The starting design is a nanobody directed at the alpha subunit of transcription initiation factor IIE from Halostagnicola, possibly a single domain of that protein. All structures and binding effects described here come from computation, not experiment.

Target: MSTASHDRAVPEQAFSGVSELESSKAKLVYLALLVTEEATTTELQRMLDLPKLTLLPILTSLVHQDLAQCTEDGYACQ

Starting design: QVQLQESGGGLVQAGGSLRLSCAASGNIDKILFWGWYRQAPGKEREFVAAIDDDGGTNYADSVKGRFTISRDNAKNTVYLQMNSLKPEDTAVYYCASLDYAYWGQGTQVTVSS

Computed backbone of the complex, before any changes:
Amino acid sequence: MSTASHDRAVPEQAFSGVSELESSKAKLVYLALLVTEEATTTELQRMLDLPKLTLLPILTSLVHQDLAQCTEDGYACQ
Amino acid sequence: QVQLQESGGGLVQAGGSLRLSCAASGNIDKILFWGWYRQAPGKEREFVAAIDDDGGTNYADSVKGRFTISRDNAKNTVYLQMNSLKPEDTAVYYCASLDYAYWGQGTQVTVSS
Repeated sequence: MSTASHDRAVPEQAFSGVSELESSKAKLVYLALLVTEEATTTELQRMLDLPKLTLLPILTSLVHQDLAQCTEDGYACQ
Repeated sequence: QVQLQESGGGLVQAGGSLRLSCAASGNIDKILFWGWYRQAPGKEREFVAAIDDDGGTNYADSVKGRFTISRDNAKNTVYLQMNSLKPEDTAVYYCASLDYAYWGQGTQVTVSS
């Protein structure tokens, strides 16, 4: 039983997004969102050992590229 | 809703300086983290600088030592002082509220050789 036709094609977008990222830290943040599907800023900081001044700009760039989206409590892969 | 507007862009010779401003208006919640980004034609929008509510900063390697981010909380404004400009700095510059991923409309900076 397939339900995939109306779901977002996140896996294809995710692969393209990773190949387009120029920073090792940006790739790590993106991959962390892929693994967790959704995470708070605090959870991402703890997982990746990154300060907010490094993490937030990366997340904002990922949202701009449609690779992530803001949620009520954090960020989710797209 | 928050609106961000950049200003201060223009044409400048290599080696010159410009100061960009970005003011927030509208129904403003406190902005704790500001950012500047830039986008050259045909390229991805790239990070330039960020500042937190304590005055801590982070810069892209390509601009360290040349650009300085600062803020004036009373005016809900962030600034980018750009010194020793190079033609490679030519881009549209965007400010952002990193708290909510809000973006300004951009201001063009053109550095001629």

Residues are numbered sequentially along each chain, not by an antibody scheme. The nanobody lies against a target helix. Its Phe33 (CDR1) meets target Lys52, Leu53 and Leu56, while its Asp52 and Asn58 (CDR2) rest on target Leu53. Its Leu98 (CDR3) covers target Leu56, Pro57 and Thr60, and its framework residues Tyr37, Arg45, Phe47 and Trp103 line the helix from Pro57 to His64. Binder Tyr37 and Asn58 also hydrogen-bond to the target backbone.

Each variant swaps binder residues in the working design, the best so far, and is compared with it.

## Variant 1

What does Gly56Met/Tyr100Arg do?

Result: The pair is predicted to improve binding and is carried forward. In CDR2, Met56 only grazes target Leu53, as glycine does. In CDR3, Arg100 gives up tyrosine's faint contact with target Cys70, and Leu98 loses target Leu56. These contacts do not explain the gain, and neither swap can be credited alone.

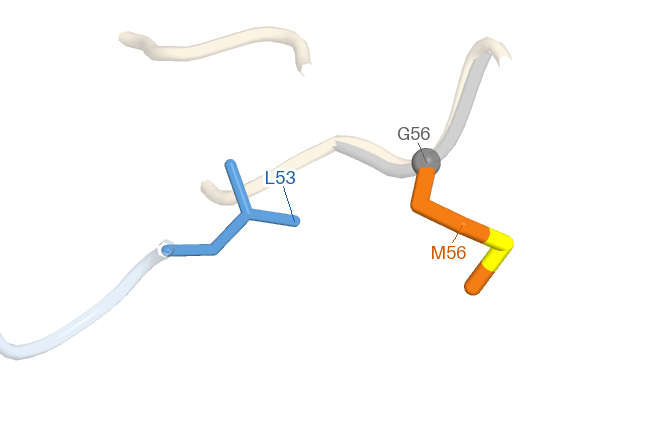
Gly56Met near target Leu53, with the old binder overlaid on the new pose (old side chain gray, new orange, target residues blue). Here and below, any dashes link polar atoms that lie close in one sampled model; only those that persist from model to model count as bonds in the text.

## Variant 2

How does Leu98Phe fare in CDR3?

Result: It is predicted to impair binding greatly and is dropped. The ring keeps leucine's contacts with target Pro57 and Thr60 and adds Leu56. A rigid aromatic group may fit this helix surface poorly even while touching more of it.

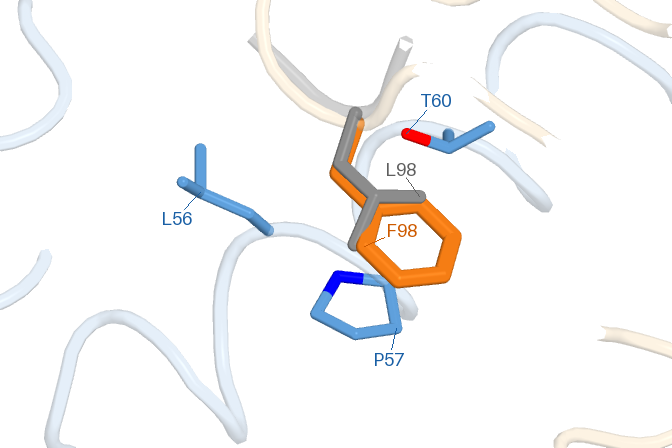
Leu98Phe beside target Leu56, Pro57 and Thr60.

## Variant 3

What about a smaller side chain, Leu98Val?

Result: This too is predicted to impair binding severely. Leucine reaches target Pro57 and Thr60, whereas the valine variant cannot be reliably placed. Valine may be too short to bridge the gap.

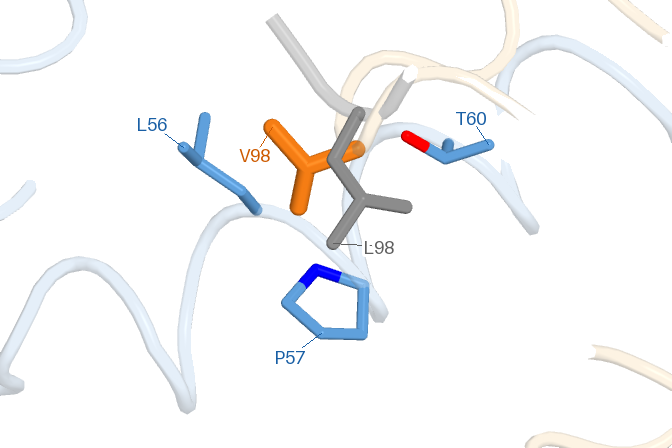
Leu98Val overlaid on the earlier pose, with target Leu56, Pro57 and Thr60.

## Variant 4

What follows from Phe33Tyr in CDR1?

Result: Binding is predicted to improve, so Tyr33 joins the working design. Both rings lie against target Lys52, Leu53 and Leu56, and binder Leu98 now regains target Leu56. Tyrosine preserves the aromatic surface and adds a hydroxyl that may suit the polar surroundings of a lysine, though no new hydrogen bond appears.

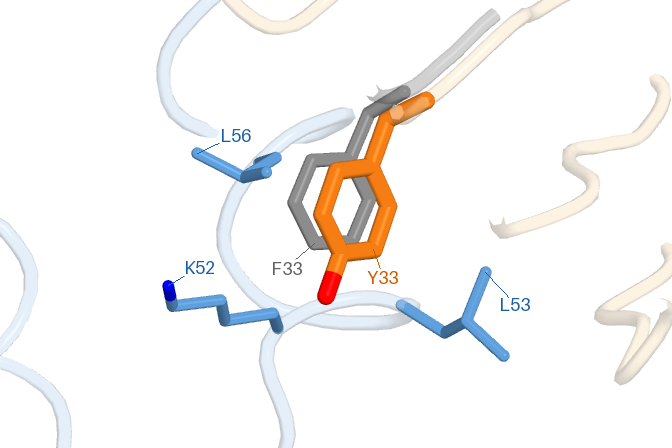
Phe33Tyr beside target Lys52, Leu53 and Leu56.

## Variant 5

How does the isomer swap Leu98Ile compare?

Result: It is predicted to impair binding, and leucine stays. Isoleucine touches the same target Leu56, Pro57 and Thr60, and backbone hydrogen bonds appear from it to target Thr60 and from binder Asp61 to target Glu22. However, binder Tyr33 loses target Leu53. Branching nearer the backbone may disturb the neighboring fit.

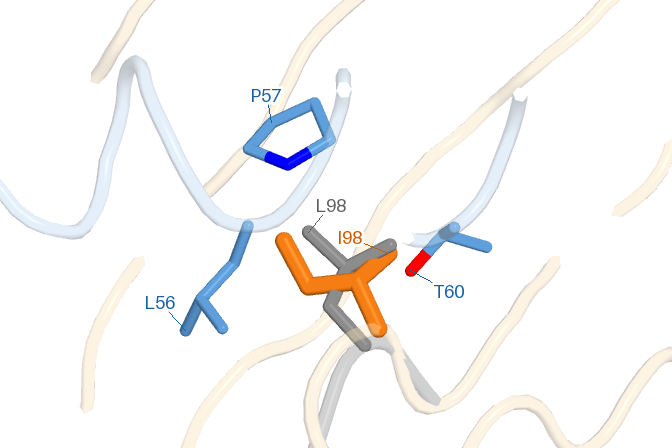
Leu98Ile beside target Leu56, Pro57 and Thr60.

## Variant 6

What is the effect of Ala101Pro in CDR3?

Result: Predicted binding is about the same, and the swap is not kept. Proline settles against target Cys70, which alanine only brushes. Meanwhile binder Tyr37 and Leu98 lose packing on target Pro57 and Leu56, respectively, perhaps offsetting that contact.

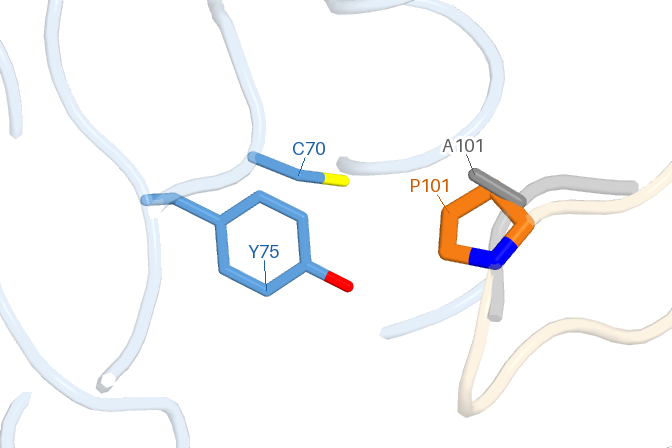
Ala101Pro near target Cys70 and Tyr75.

## Variant 7

What happens with Ala50Asn/Ile51Thr in CDR2?

Result: Together they are predicted to impair binding sharply. Both original residues skim target Leu53, with Ala50 also near target Pro57, and the variant has no dependable pose. Polar groups may be unwelcome by this nonpolar patch, or may unsettle the nanobody itself.

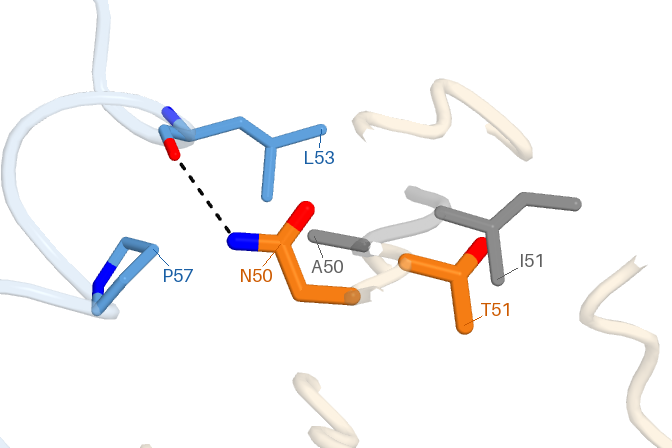
Ala50Asn/Ile51Thr near target Leu53 and Pro57.

## Variant 8

How does Asp52Trp/Leu98Met/Asp99Val fare across CDR2 and CDR3?

Result: The trio is predicted to impair binding greatly. It replaces Asp52, which rests on target Leu53, Leu98 at the center of the interface, and Asp99, which has no stable partner. No trustworthy pose emerges, and the loss cannot be assigned to one swap.

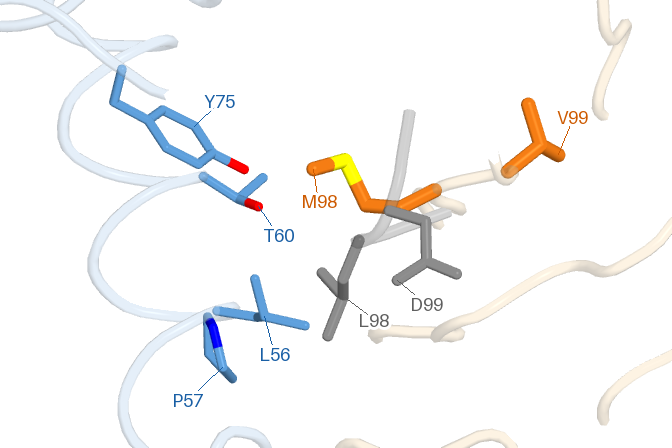
Leu98Met/Asp99Val overlaid on the earlier pose, with target Leu56, Pro57, Thr60 and Tyr75.

## Variant 9

What does Asn58Leu do in CDR2?

Result: This single swap is predicted to impair binding severely. Asparagine hydrogen-bonds to the backbone of target Leu53, which the similarly sized leucine side chain cannot do. The binder's placement becomes uncertain, suggesting that this bond helps anchor it.

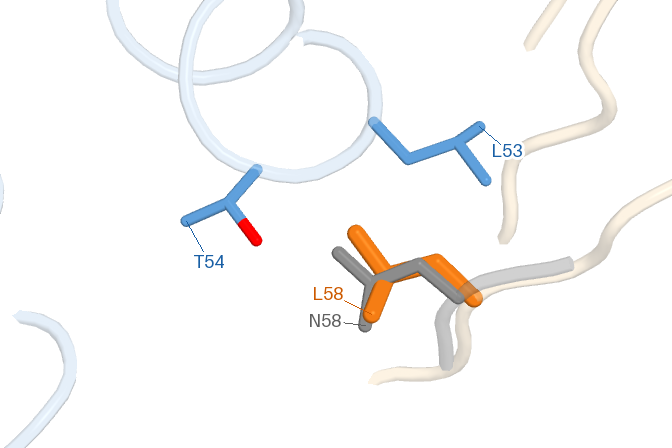
Asn58Leu overlaid on the earlier pose, with target Leu53 and Thr54.

## Variant 10

What comes of Tyr33Leu/Ala50Tyr/Thr57Val?

Result: The combination is predicted to impair binding heavily, leaving no reliable pose. It removes the CDR1 ring from target Lys52, Leu53 and Leu56 and alters two CDR2 residues that lightly touch target Leu53. Lost packing at 33 or crowding at 50 could each contribute.

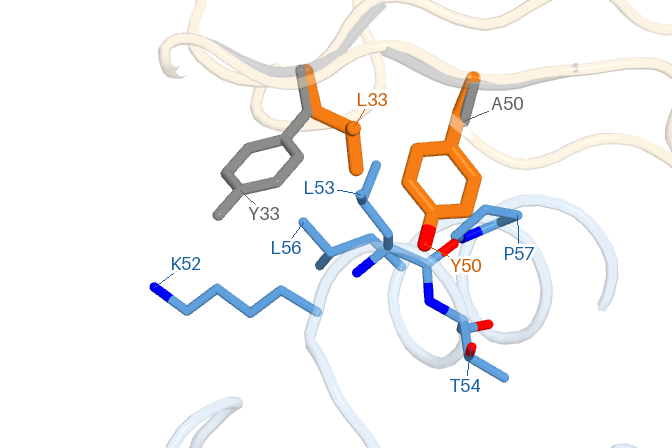
Tyr33Leu/Ala50Tyr overlaid on the earlier pose, with target Lys52, Leu53, Leu56 and Pro57.

## Variant 11

How does Tyr33Ala/Ile51Phe compare?

Result: It is predicted to impair binding greatly. Unlike tyrosine, Ala33 scarcely reaches target Leu53 and Leu56, while Phe51 remains as marginal as isoleucine. The pose shifts, and binder Tyr37 and Asn58 lose their hydrogen bonds to the target backbone. New salt bridges from binder Asp53 and Asp54 to target Lys52 apparently cannot compensate.

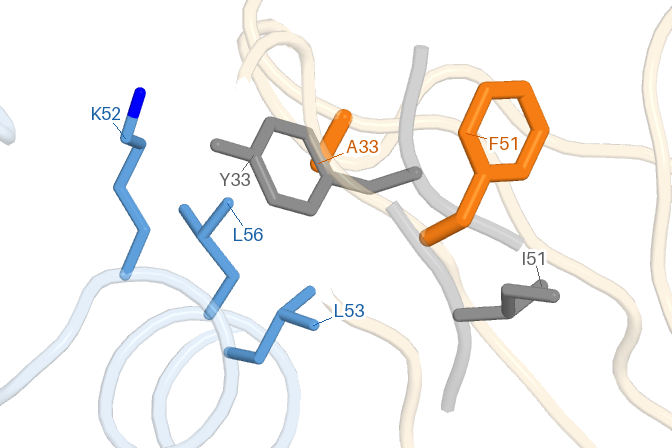
Tyr33Ala/Ile51Phe near target Lys52, Leu53 and Leu56.

## Variant 12

What does Tyr33Leu do by itself?

Result: Even alone, it is predicted to impair binding sharply. Without the ring against target Lys52, Leu53 and Leu56, no convincing pose is found. Since phenylalanine also holds these contacts, the site seems to need a broad aromatic face, not just a hydrophobic group.

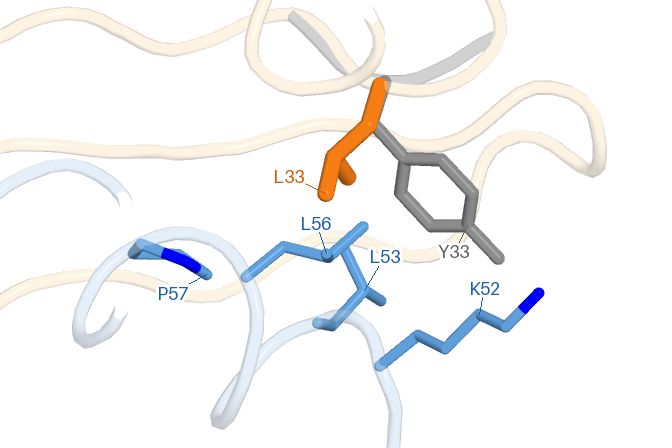
Tyr33Leu overlaid on the earlier pose, with target Lys52, Leu53, Leu56 and Pro57.

## Variant 13

What about a charged side chain, Leu98Arg?

Result: Arginine is predicted to impair binding severely, and the complex cannot be modelled with confidence. Leucine's site on target Leu56, Pro57 and Thr60 is largely nonpolar, so burying a long, charged group there is probably costly.

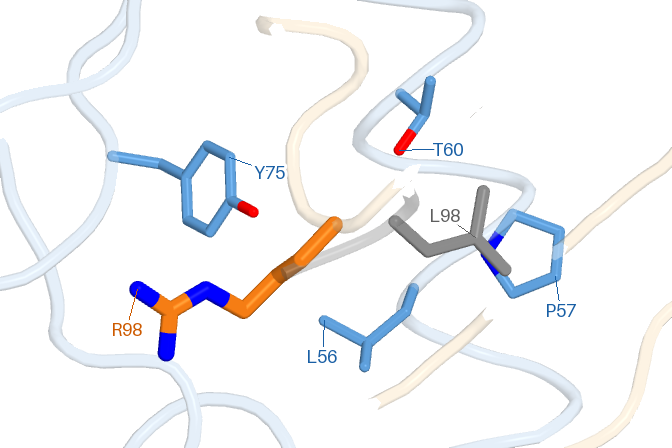
Leu98Arg overlaid on the earlier pose, with target Leu56, Pro57, Thr60 and Tyr75.

## Variant 14

How does Leu98Phe fare with Tyr33 in place?

Result: Again it is predicted to impair binding greatly. Phenylalanine keeps leucine's target partners, but binder Asp52 loses its packing on target Leu53, and binder Asn58 its hydrogen bond there. The extra bulk may ease CDR2 away from the helix.

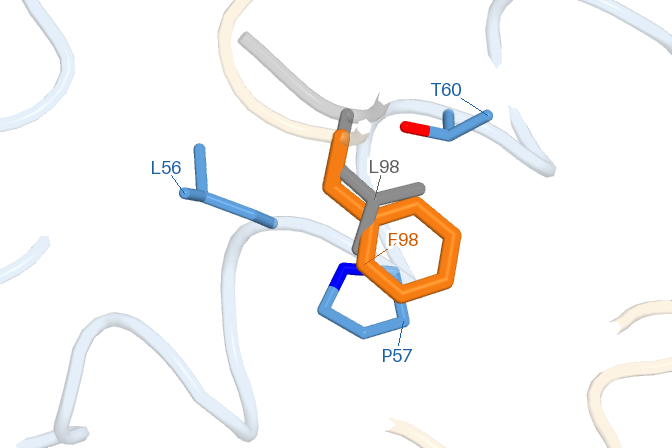
Leu98Phe with target Leu56, Pro57 and Thr60.

## Variant 15

What happens with Asp52Asn/Asn58Leu in CDR2?

Result: These swaps are predicted to impair binding heavily. Both positions leave target Leu53: Asn52 has no lasting contact, and Leu58 meets target Leu31 and Ala32 in a different pose. This fits an anchoring role for Asn58, though the effect of Asp52Asn alone is unknown.

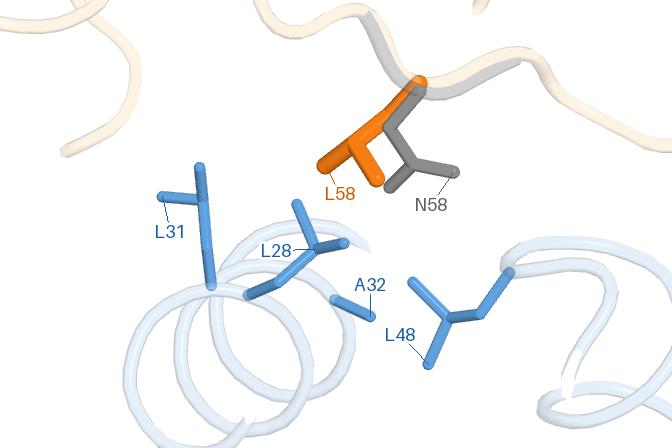
Asn58Leu with target Leu28, Leu31, Ala32 and Leu48, the old binder overlaid on the new pose.

## Variant 16

What does Ala101His do in CDR3?

Result: It is predicted to leave binding essentially unchanged, so alanine stays. Where alanine just grazes target Cys70, histidine contacts Cys70 and Tyr75 and hydrogen-bonds to the latter. Binder Tyr33 and Tyr37 lose packing on target Leu53 and Pro57, respectively, which may cancel the benefit.

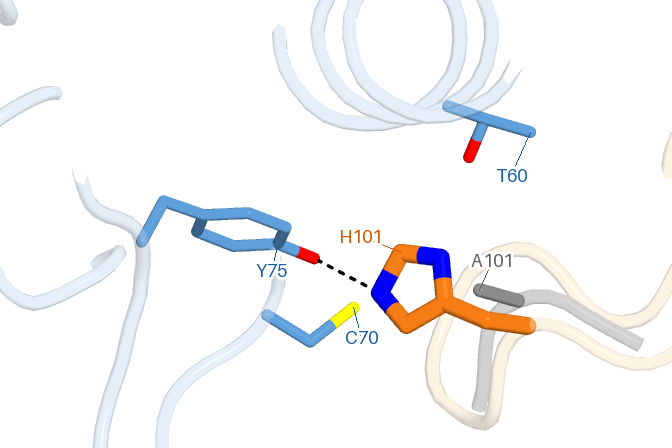
Ala101His near target Thr60, Cys70 and Tyr75.

## Variant 17

What comes of Leu32Lys/Trp34Tyr/Ala101Pro?

Result: The set is predicted to improve binding and is adopted. Pro101 extends alanine's faint touch on target Cys70 into packing on Thr60, Val63 and Cys70. Binder Arg100 also reaches Cys70, and binder Asp61 hydrogen-bonds to target Ser19 and Glu22, although binder Leu98 loses target Leu56. CDR1 positions 32 and 34 have no steady target partner before or after. Because proline alone makes little difference, one or both may act indirectly, perhaps by adjusting the loops.

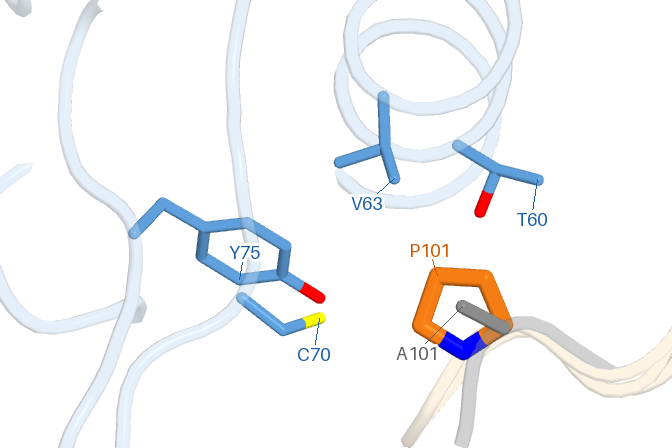
Ala101Pro with target Thr60, Val63, Cys70 and Tyr75.

## What the predictions favor

The best design carries Leu32Lys/Phe33Tyr/Trp34Tyr/Gly56Met/Tyr100Arg/Ala101Pro. It has a confidently modelled interface and is predicted to bind far better than the starting design.

Final design: QVQLQESGGGLVQAGGSLRLSCAASGNIDKIKYYGWYRQAPGKEREFVAAIDDDGMTNYADSVKGRFTISRDNAKNTVYLQMNSLKPEDTAVYYCASLDRPYWGQGTQVTVSS

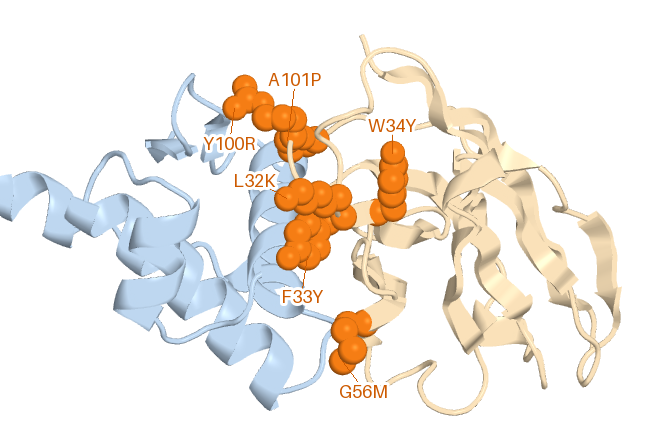
The whole final complex, with the target pale blue, the binder pale orange and side chains that differ from the start as orange spheres.

The predictions favor a binder that closely fits the target helix from Lys52 to His64. That means an aromatic ring at binder position 33, preferably tyrosine, leucine at 98, and asparagine at 58 to hydrogen-bond to the backbone of target Leu53. Binder Asp52 and framework residues Tyr37, Arg45, Phe47 and Trp103 complete this surface, though none is tested alone. At its edge, binder Arg100 and Pro101 reach target Cys70, with proline favored only in the company of Leu32Lys/Trp34Tyr.

The predictions argue against removing the ring at 33, making 58 nonpolar, or changing the size, branching or charge at 98. Combinations that alter binder Ala50 or Ile51 also fare badly. Extra contacts, even salt bridges, appear to be worth little when they loosen the existing hold on the helix.